The starting design was a nanobody modelled against an SCP domain-containing protein from Rhodocytophaga, which it touched with all three CDR loops and part of its framework. Every structure and change in binding described here came from a computational model, and none was measured.

Target sequence: MKAVAIFFIAVLFASFNLRNTDNFSDSLYNQYTYETFANLPAANQEIDLNNIDYELLNASIFYASNKQRALHKKKTFTFYPLLRDAAVTQSTQMVKYDFFDHQNPANAKLKTLKDRLESAGSAGKYTAAGENISEYFLMDYQAREPFRIERVNNRQVYLHSKTGKPIKPHTYRSFGEAIVADWMTSPGHRANILDDKFTHLGCGSLLSTKPNQFPKVKATQVFGRLKEAR

Starting nanobody: QVQLVESGGGLVQPGGSLRLSCAASGFDLFFYSMYWVRQAPGKGPEWLSHMQYGGNTTKYTDSVKGRFTISRDNAKNTLYLQMNSLKPDDTAVYYCVARKYYPRSRPYWGQGTQVTVSS

Modelled complex:
Amino acid sequence: MKAVAIFFIAVLFASFNLRNTDNFSDSLYNQYTYETFANLPAANQEIDLNNIDYELLNASIFYASNKQRALHKKKTFTFYPLLRDAAVTQSTQMVKYDFFDHQNPANAKLKTLKDRLESAGSAGKYTAAGENISEYFLMDYQAREPFRIERVNNRQVYLHSKTGKPIKPHTYRSFGEAIVADWMTSPGHRANILDDKFTHLGCGSLLSTKPNQFPKVKATQVFGRLKEAR
Amino acid sequence: QVQLVESGGGLVQPGGSLRLSCAASGFDLFFYSMYWVRQAPGKGPEWLSHMQYGGNTTKYTDSVKGRFTISRDNAKNTLYLQMNSLKPDDTAVYYCVARKYYPRSRPYWGQGTQVTVSS
């Protein structure tokens, strides 16, 4: 009965699509520019810390990267799902095992960018790859401003120290623009974003929350030069 | 080897509550999107709830919003469905489903647990 039931269920549900409730599917990446993405109502909503749309957040980083490419007269990146998969792998590993490094100290099979790209199924599909990582504030907050944390109804509330006013979360658009602008201030990260050899991009992110700490997103860009399609 | 084992089903009166469990082994559910799906007699499968990888984001189909709550216990590698205000229309086999999207895996299904809402 157990083996037969398992096979019966698999056959009956073979065509059942786990409809993902994602607001930004892979096919939509080809339908927007950075300008039209920035005008989407969903992109301009404040991020809900208790219900983050990571597909939309990853897309916001992708389009903000292409904004920078366009501003510097570079060809914009094409989305590639396997690069995104490697990026999400890095961000989720960094959050789960509490590290911030291009090399994963917790899992040897995911140690390097090459390992993560192979794990995503991209072996033999690219001729160059690069990676940027960041820990960035989910709140619309500049790093040198004093802030305090208070607990209200078992929730952490983040306040400007001098005014006592709440610090607001970013919108998806403003987060993507801010984190990419921050990468552009770093020569190594900037070089990857503007590198002519890269043709494709995928982005990943995950919220890192810790007691008594300001909420940060661990975000990853993975760049690639894919082998030419025929 | 990936395995999902549901438990906590049974017979309950209308208005009652049940808590379903889904014990996962062979993988860390932190990195997977987790789902509850049900199949009522004579109907096709119906997606009910989704917890995105990392655990911060949950979504529900309209018919269960406000009555059902998806949650997890990372230490036990276990997913839960708290079902309140149960109705006869909730009678079904309930399945736990796991899928990794990044990189994408095939979906893995549990064996199902029967929930019967009847007086």

Residues are numbered sequentially along each chain, without an antibody numbering scheme. In CDR1, Asp28 formed a salt bridge with target Lys96, while Phe30 and Phe31 lay against the target around Thr92, Lys96 and Leu206. In CDR2, Tyr53 covered target Val88, Thr92 and Leu206, and Thr57 hydrogen-bonded to the backbone of target Ile52. Tyr102 in CDR3 reached target Glu55, Arg84 and Asp85, and the framework rested on target Ile9, Phe13 and Phe16. Each step was compared with the reference, the best design up to that point.

Step 1 made the substitutions Phe31Tyr, Tyr53Arg and Tyr102Asn, and predicted affinity was far lower. The model could no longer place the binder with confidence. All three original rings had packed against the target, so more polar replacements may have suited those surfaces poorly.

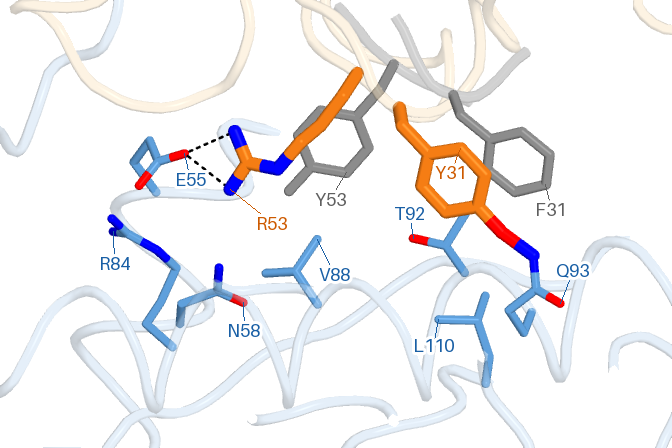
Tyr53Arg and Phe31Tyr near target Val88, Thr92 and Gln93, with old side chains gray, new ones orange and target residues blue. In every panel, a dashed line is a polar contact in that particular model; the description keeps to bonds found in a majority of the models.

Step 2 combined Phe30Gly, Phe31Gly and Thr57Ser, giving what was expected to be a much weaker binder. Again no reliable pose emerged. Glycine has no side chain to replace the two CDR1 rings around target Lys96, and it loosens a loop, either of which could have mattered.

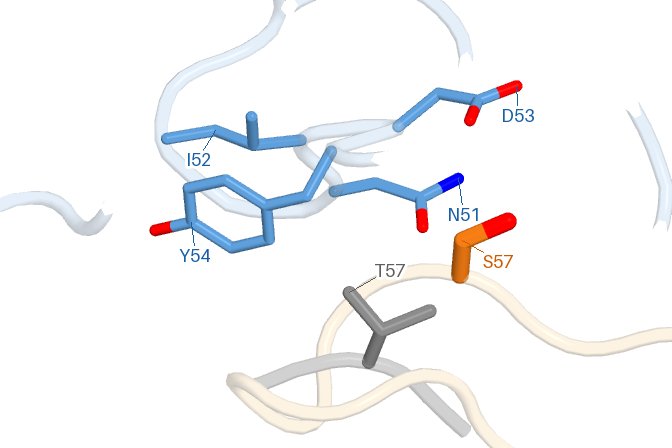
Thr57Ser beside target Asn51, Ile52 and Asp53.

With Thr57Ser and Ser105Arg in step 3, predicted affinity was higher. Serine kept the hydrogen bond to the target's Ile52 backbone and packed against target Asn51 instead of Ile52. In CDR3, Arg105 just reached target Ser119, where serine had made no lasting contact. Both were carried into the new reference. That serine was tolerated here suggests the glycines caused the loss in step 2.

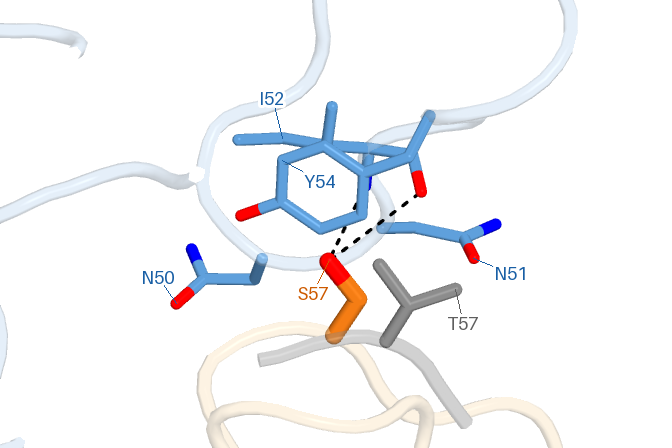
Thr57Ser with target Asn50, Asn51 and Ile52.

Step 4 introduced Phe31Gly, Tyr102Phe and Arg104Val, and the design was far less likely to bind, by the model. The pose shifted, and Gly31 only grazed target Thr92. Lacking a hydroxyl, Phe102 lost the hydrogen bond to target Glu55 and lay on target Leu82. Val104 removed a positive charge from beside target Arg84 but made no steady contact of its own.

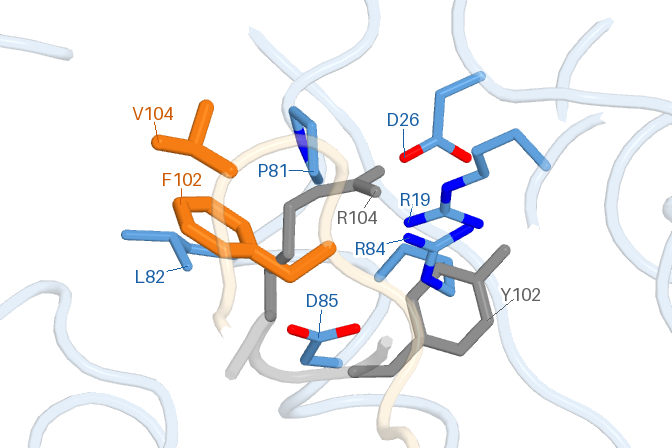
Tyr102Phe and Arg104Val near target Leu82, Arg84 and Asp85, with the old binder laid onto the new pose.

Phe30Leu, Gly54Thr and Tyr102Arg followed in step 5, and predicted affinity fell sharply. With no dependable pose, the cause was uncertain. Leucine offered less surface to target Lys96 and Leu206, threonine added bulk near that same leucine, and arginine put a positive charge where tyrosine had touched target Arg84.

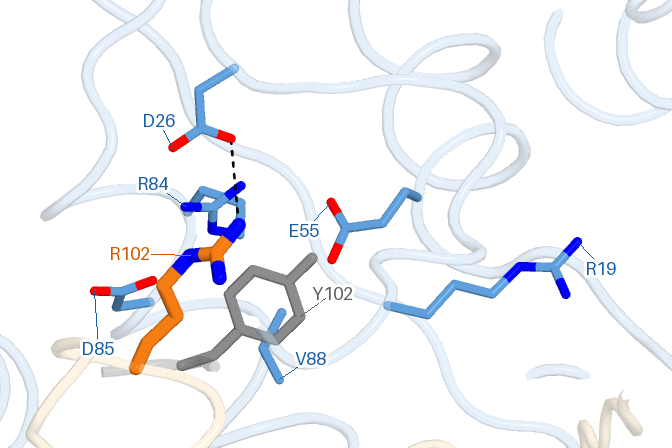
Tyr102Arg near target Glu55, Arg84 and Asp85.

Step 6 paired Ser57Val with Arg104Val, and the result was expected to be a far weaker binder. Valine at 57 lost the backbone hydrogen bond and hardly met target Asn51 and Ile52, perhaps because this polar loop favors a side chain able to donate a bond. Val104 again found no partner.

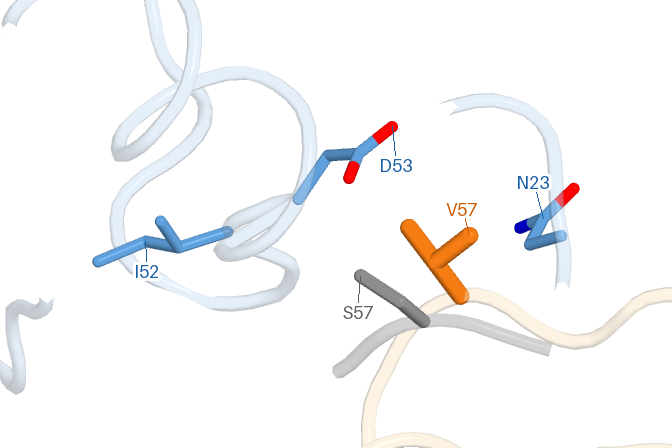
Ser57Val near target Asn23, Ile52 and Asp53, with the old binder laid onto the new pose.

In step 7, Tyr53Leu, Ser57Asp and Tyr101Trp gave a lower predicted affinity. Leu53 retained only target Leu206, while the large Trp101 ring in CDR3 took over target Val88 and Thr92 and also reached target Tyr54. That may have offset some of the loss. Asp57 gave up the backbone hydrogen bond and brought a negative charge to the loop carrying target Asp53.

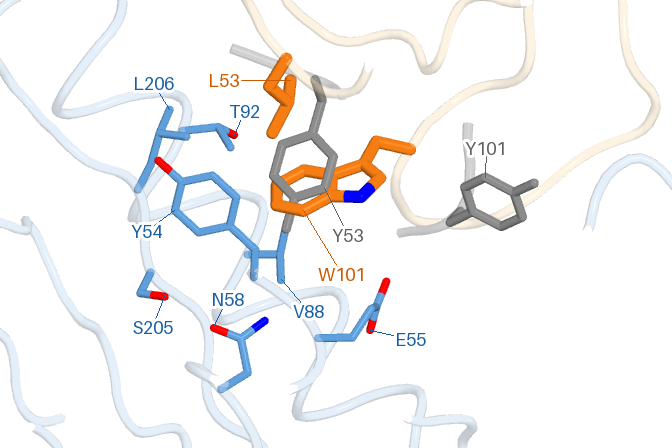
Tyr53Leu and Tyr101Trp among target Tyr54, Val88, Thr92 and Leu206.

Step 8 brought Ser33Asn, Ser57Tyr and Pro103Ser, making the design more likely to bind, by the model. Tyr57 lay along target Asn51, Ile52 and Asp53 and hydrogen-bonded to target Asn23, combining a broad ring with a polar tip. Nearby, binder Gln52 and Tyr53 gained hydrogen bonds. Ser103 traded proline's packing on target Asp85 for a backbone hydrogen bond to target Arg19, and position 33 still had no steady contact. All three entered the reference, so their separate contributions were unknown.

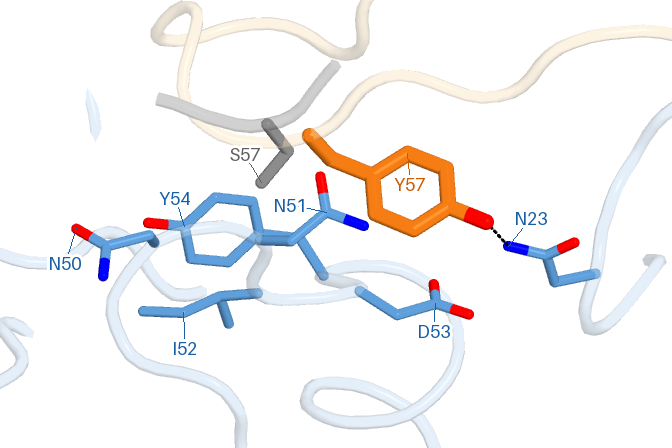
Ser57Tyr with target Asn23, Asn51, Ile52 and Asp53.

After Tyr57Asn and Tyr101Thr in step 9, predicted affinity was much lower. Asn57 bonded well to target Asn51 and the Ile52 backbone but lost the link to target Asn23, and binder Asn56 came away from target Tyr54. Thr101 still touched target Val88. These contacts did not readily explain so large a drop.

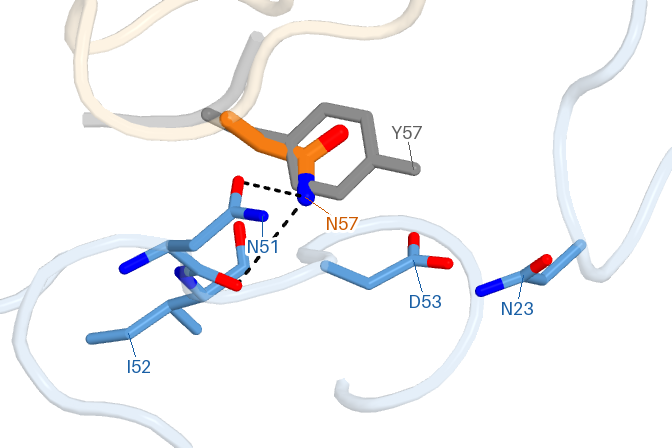
Tyr57Asn with target Asn23, Asn51 and Ile52.

Step 10 tried Tyr53Pro, Tyr57Asn and Tyr102Phe, and a much weaker binder was expected. Tyr53 had covered a largely hydrophobic patch while hydrogen-bonding to target Asn58 and the Ser205 backbone, whereas proline only brushed target Thr92 and Leu206. Asn57 again missed target Asn23. Phe102 gained packing on target Asp85, Thr89 and Ala120, apparently too little to compensate.

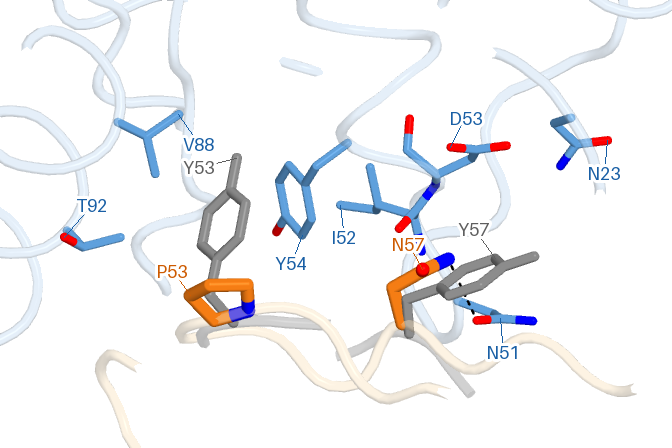
Tyr57Asn and Tyr53Pro near target Asn23, Ile52, Val88 and Thr92.

Tyr57Ile and Arg105Val, in step 11, left the design far less likely to bind, by the model. Ile57 packed only on target Asp53, and its CDR2 neighbors Gln52 and Tyr53 lost hydrogen bonds, suggesting that Tyr57 had helped seat the loop. Val105 gave up arginine's light touch on target Ser119.

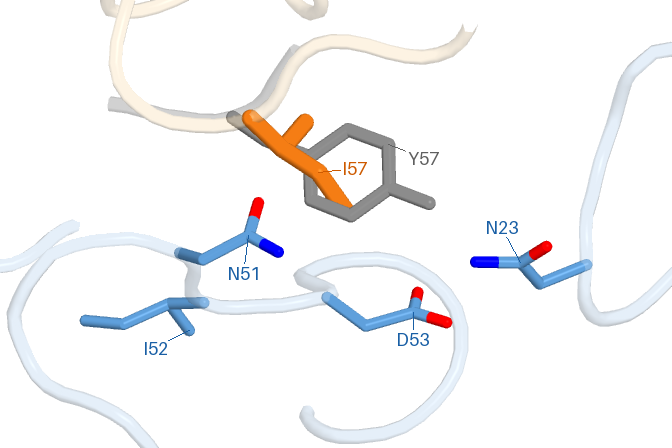
Tyr57Ile near target Asn23, Asn51 and Asp53.

Step 12 made Phe31Leu, Tyr35Phe and Tyr57Trp, and predicted affinity was lower. Trp57 covered the same loop as tyrosine but only packed against target Asn23, without the hydrogen bond. The smaller Leu31 lost target Gln93, while Phe35 in CDR1 kept its contact with target Leu18. Retaining a ring at 57 may have limited the damage.

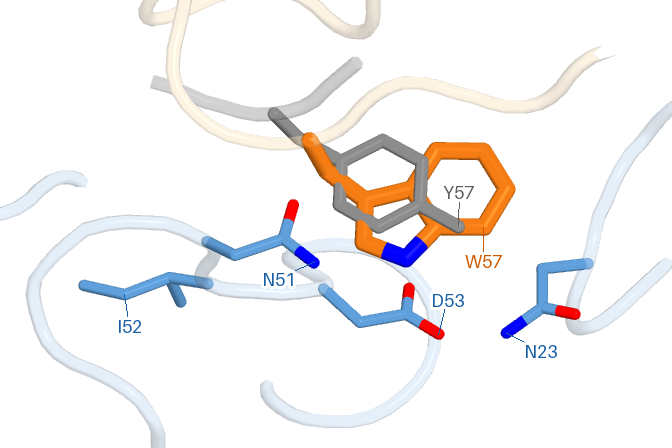
Tyr57Trp with target Asn23, Asn51, Ile52 and Asp53.

Step 13 placed His50Gln and Gly54Pro in CDR2, and the design was expected to bind far more weakly. Both added contacts: Gln50 hydrogen-bonded to target Thr21, and Pro54 packed on target Tyr54, Val88 and Leu206. However, binder Phe30 lost target Leu206 and Phe31 lost target Gln93. A rigid proline in place of glycine may have reshaped the loop at their expense.

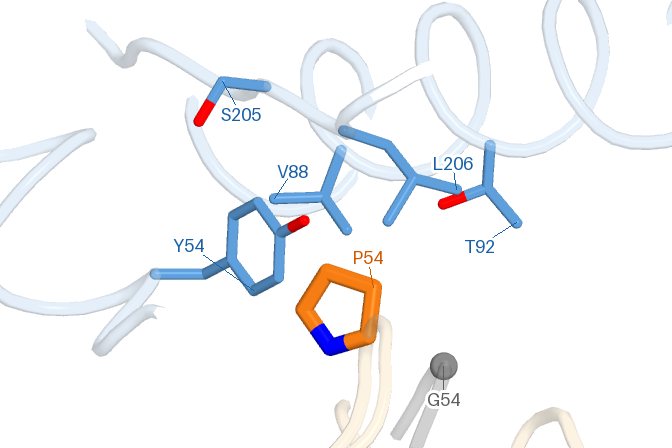
Gly54Pro near target Tyr54, Val88 and Leu206, with the old binder laid onto the new pose.

In step 14, Lys100Gly, Tyr101Pro and Arg104Asn raised the predicted affinity. Arginine at 104 had hardly reached target Pro81, whereas asparagine packed on target Leu82 and hydrogen-bonded to the Ala120 backbone, a bond that valine's side chain could not have offered. Pro101 gave up packing on target Val88, and position 100 had no steady contact before or after. Glycine and proline may instead have reshaped CDR3, since binder Tyr102 now met target Ser119. The three were kept together in the reference.

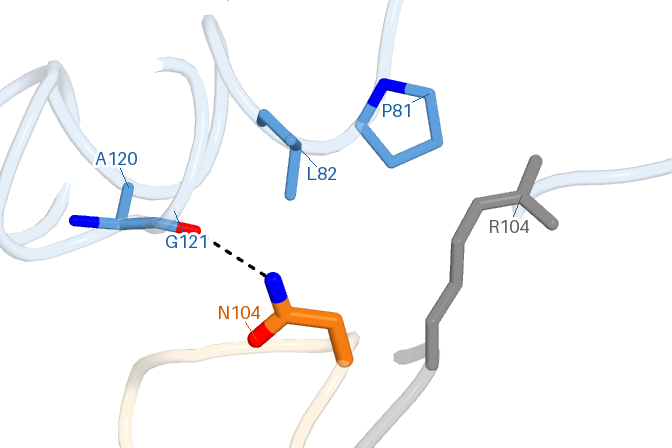
Arg104Asn beside target Pro81, Leu82 and Ala120.

Step 15 tested Phe31Trp and Arg99Lys, and by the model binding became much less likely. Trp31 left target Gln93 and Tyr97 and moved onto target Leu206, apparently crowding out binder Phe30. In CDR3, Arg99 had packed against target Arg19, despite their like charges, and formed a salt bridge with target Asp22. Lysine kept the charge but neither contact.

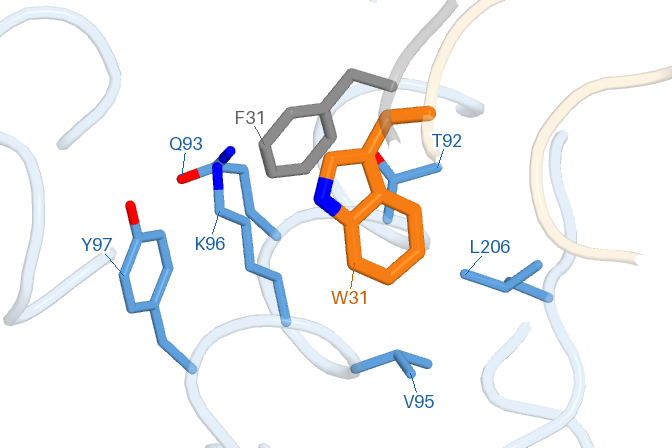
Phe31Trp among target Thr92, Gln93, Lys96, Tyr97 and Leu206.

The best design overall came from step 14. It had a confidently modelled interface and a far higher predicted affinity than the start, from which it differed by Ser33Asn, Thr57Tyr, Lys100Gly, Tyr101Pro, Pro103Ser, Arg104Asn and Ser105Arg.

Final nanobody: QVQLVESGGGLVQPGGSLRLSCAASGFDLFFYNMYWVRQAPGKGPEWLSHMQYGGNYTKYTDSVKGRFTISRDNAKNTLYLQMNSLKPDDTAVYYCVARGPYSNRRPYWGQGTQVTVSS

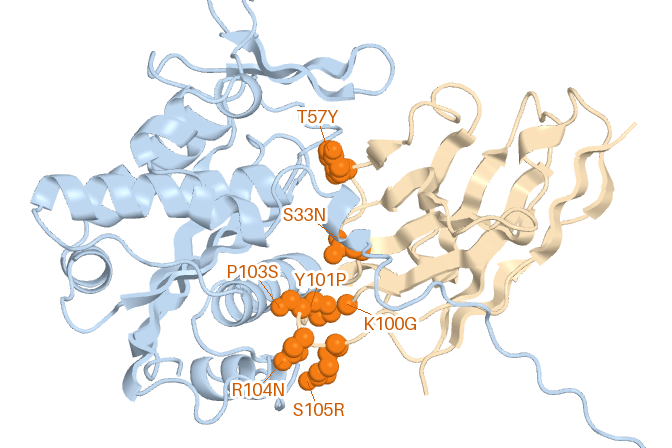
The final complex, with the target pale blue, the binder pale orange and side chains that differ from the start as orange spheres.

Because substitutions always came in groups, the lessons for single positions are inferences. The predictions favor phenylalanines at binder positions 30 and 31 against the target's Thr92, Lys96 and Leu206 surface, with Asp28 pairing with that lysine. They favor tyrosines at 53 and 57, where a ring packs while a hydroxyl can bond: the first on the target's Val88 and Leu206 patch, the second along its Asn51 to Asp53 loop and reaching Asn23. In CDR3, they favor Arg99 opposite target Asp22, Tyr102 retained, and polar residues at 103 to 105 that bond to target Asp85 and the backbone of Ser119 and Ala120. Hydrophobic framework residues should still cover target Ile9 and Phe16. The predictions argue against resizing the CDR1 phenylalanines, removing the ring at 53, replacing Gly54, or putting branched aliphatic side chains at 57, 104 or 105.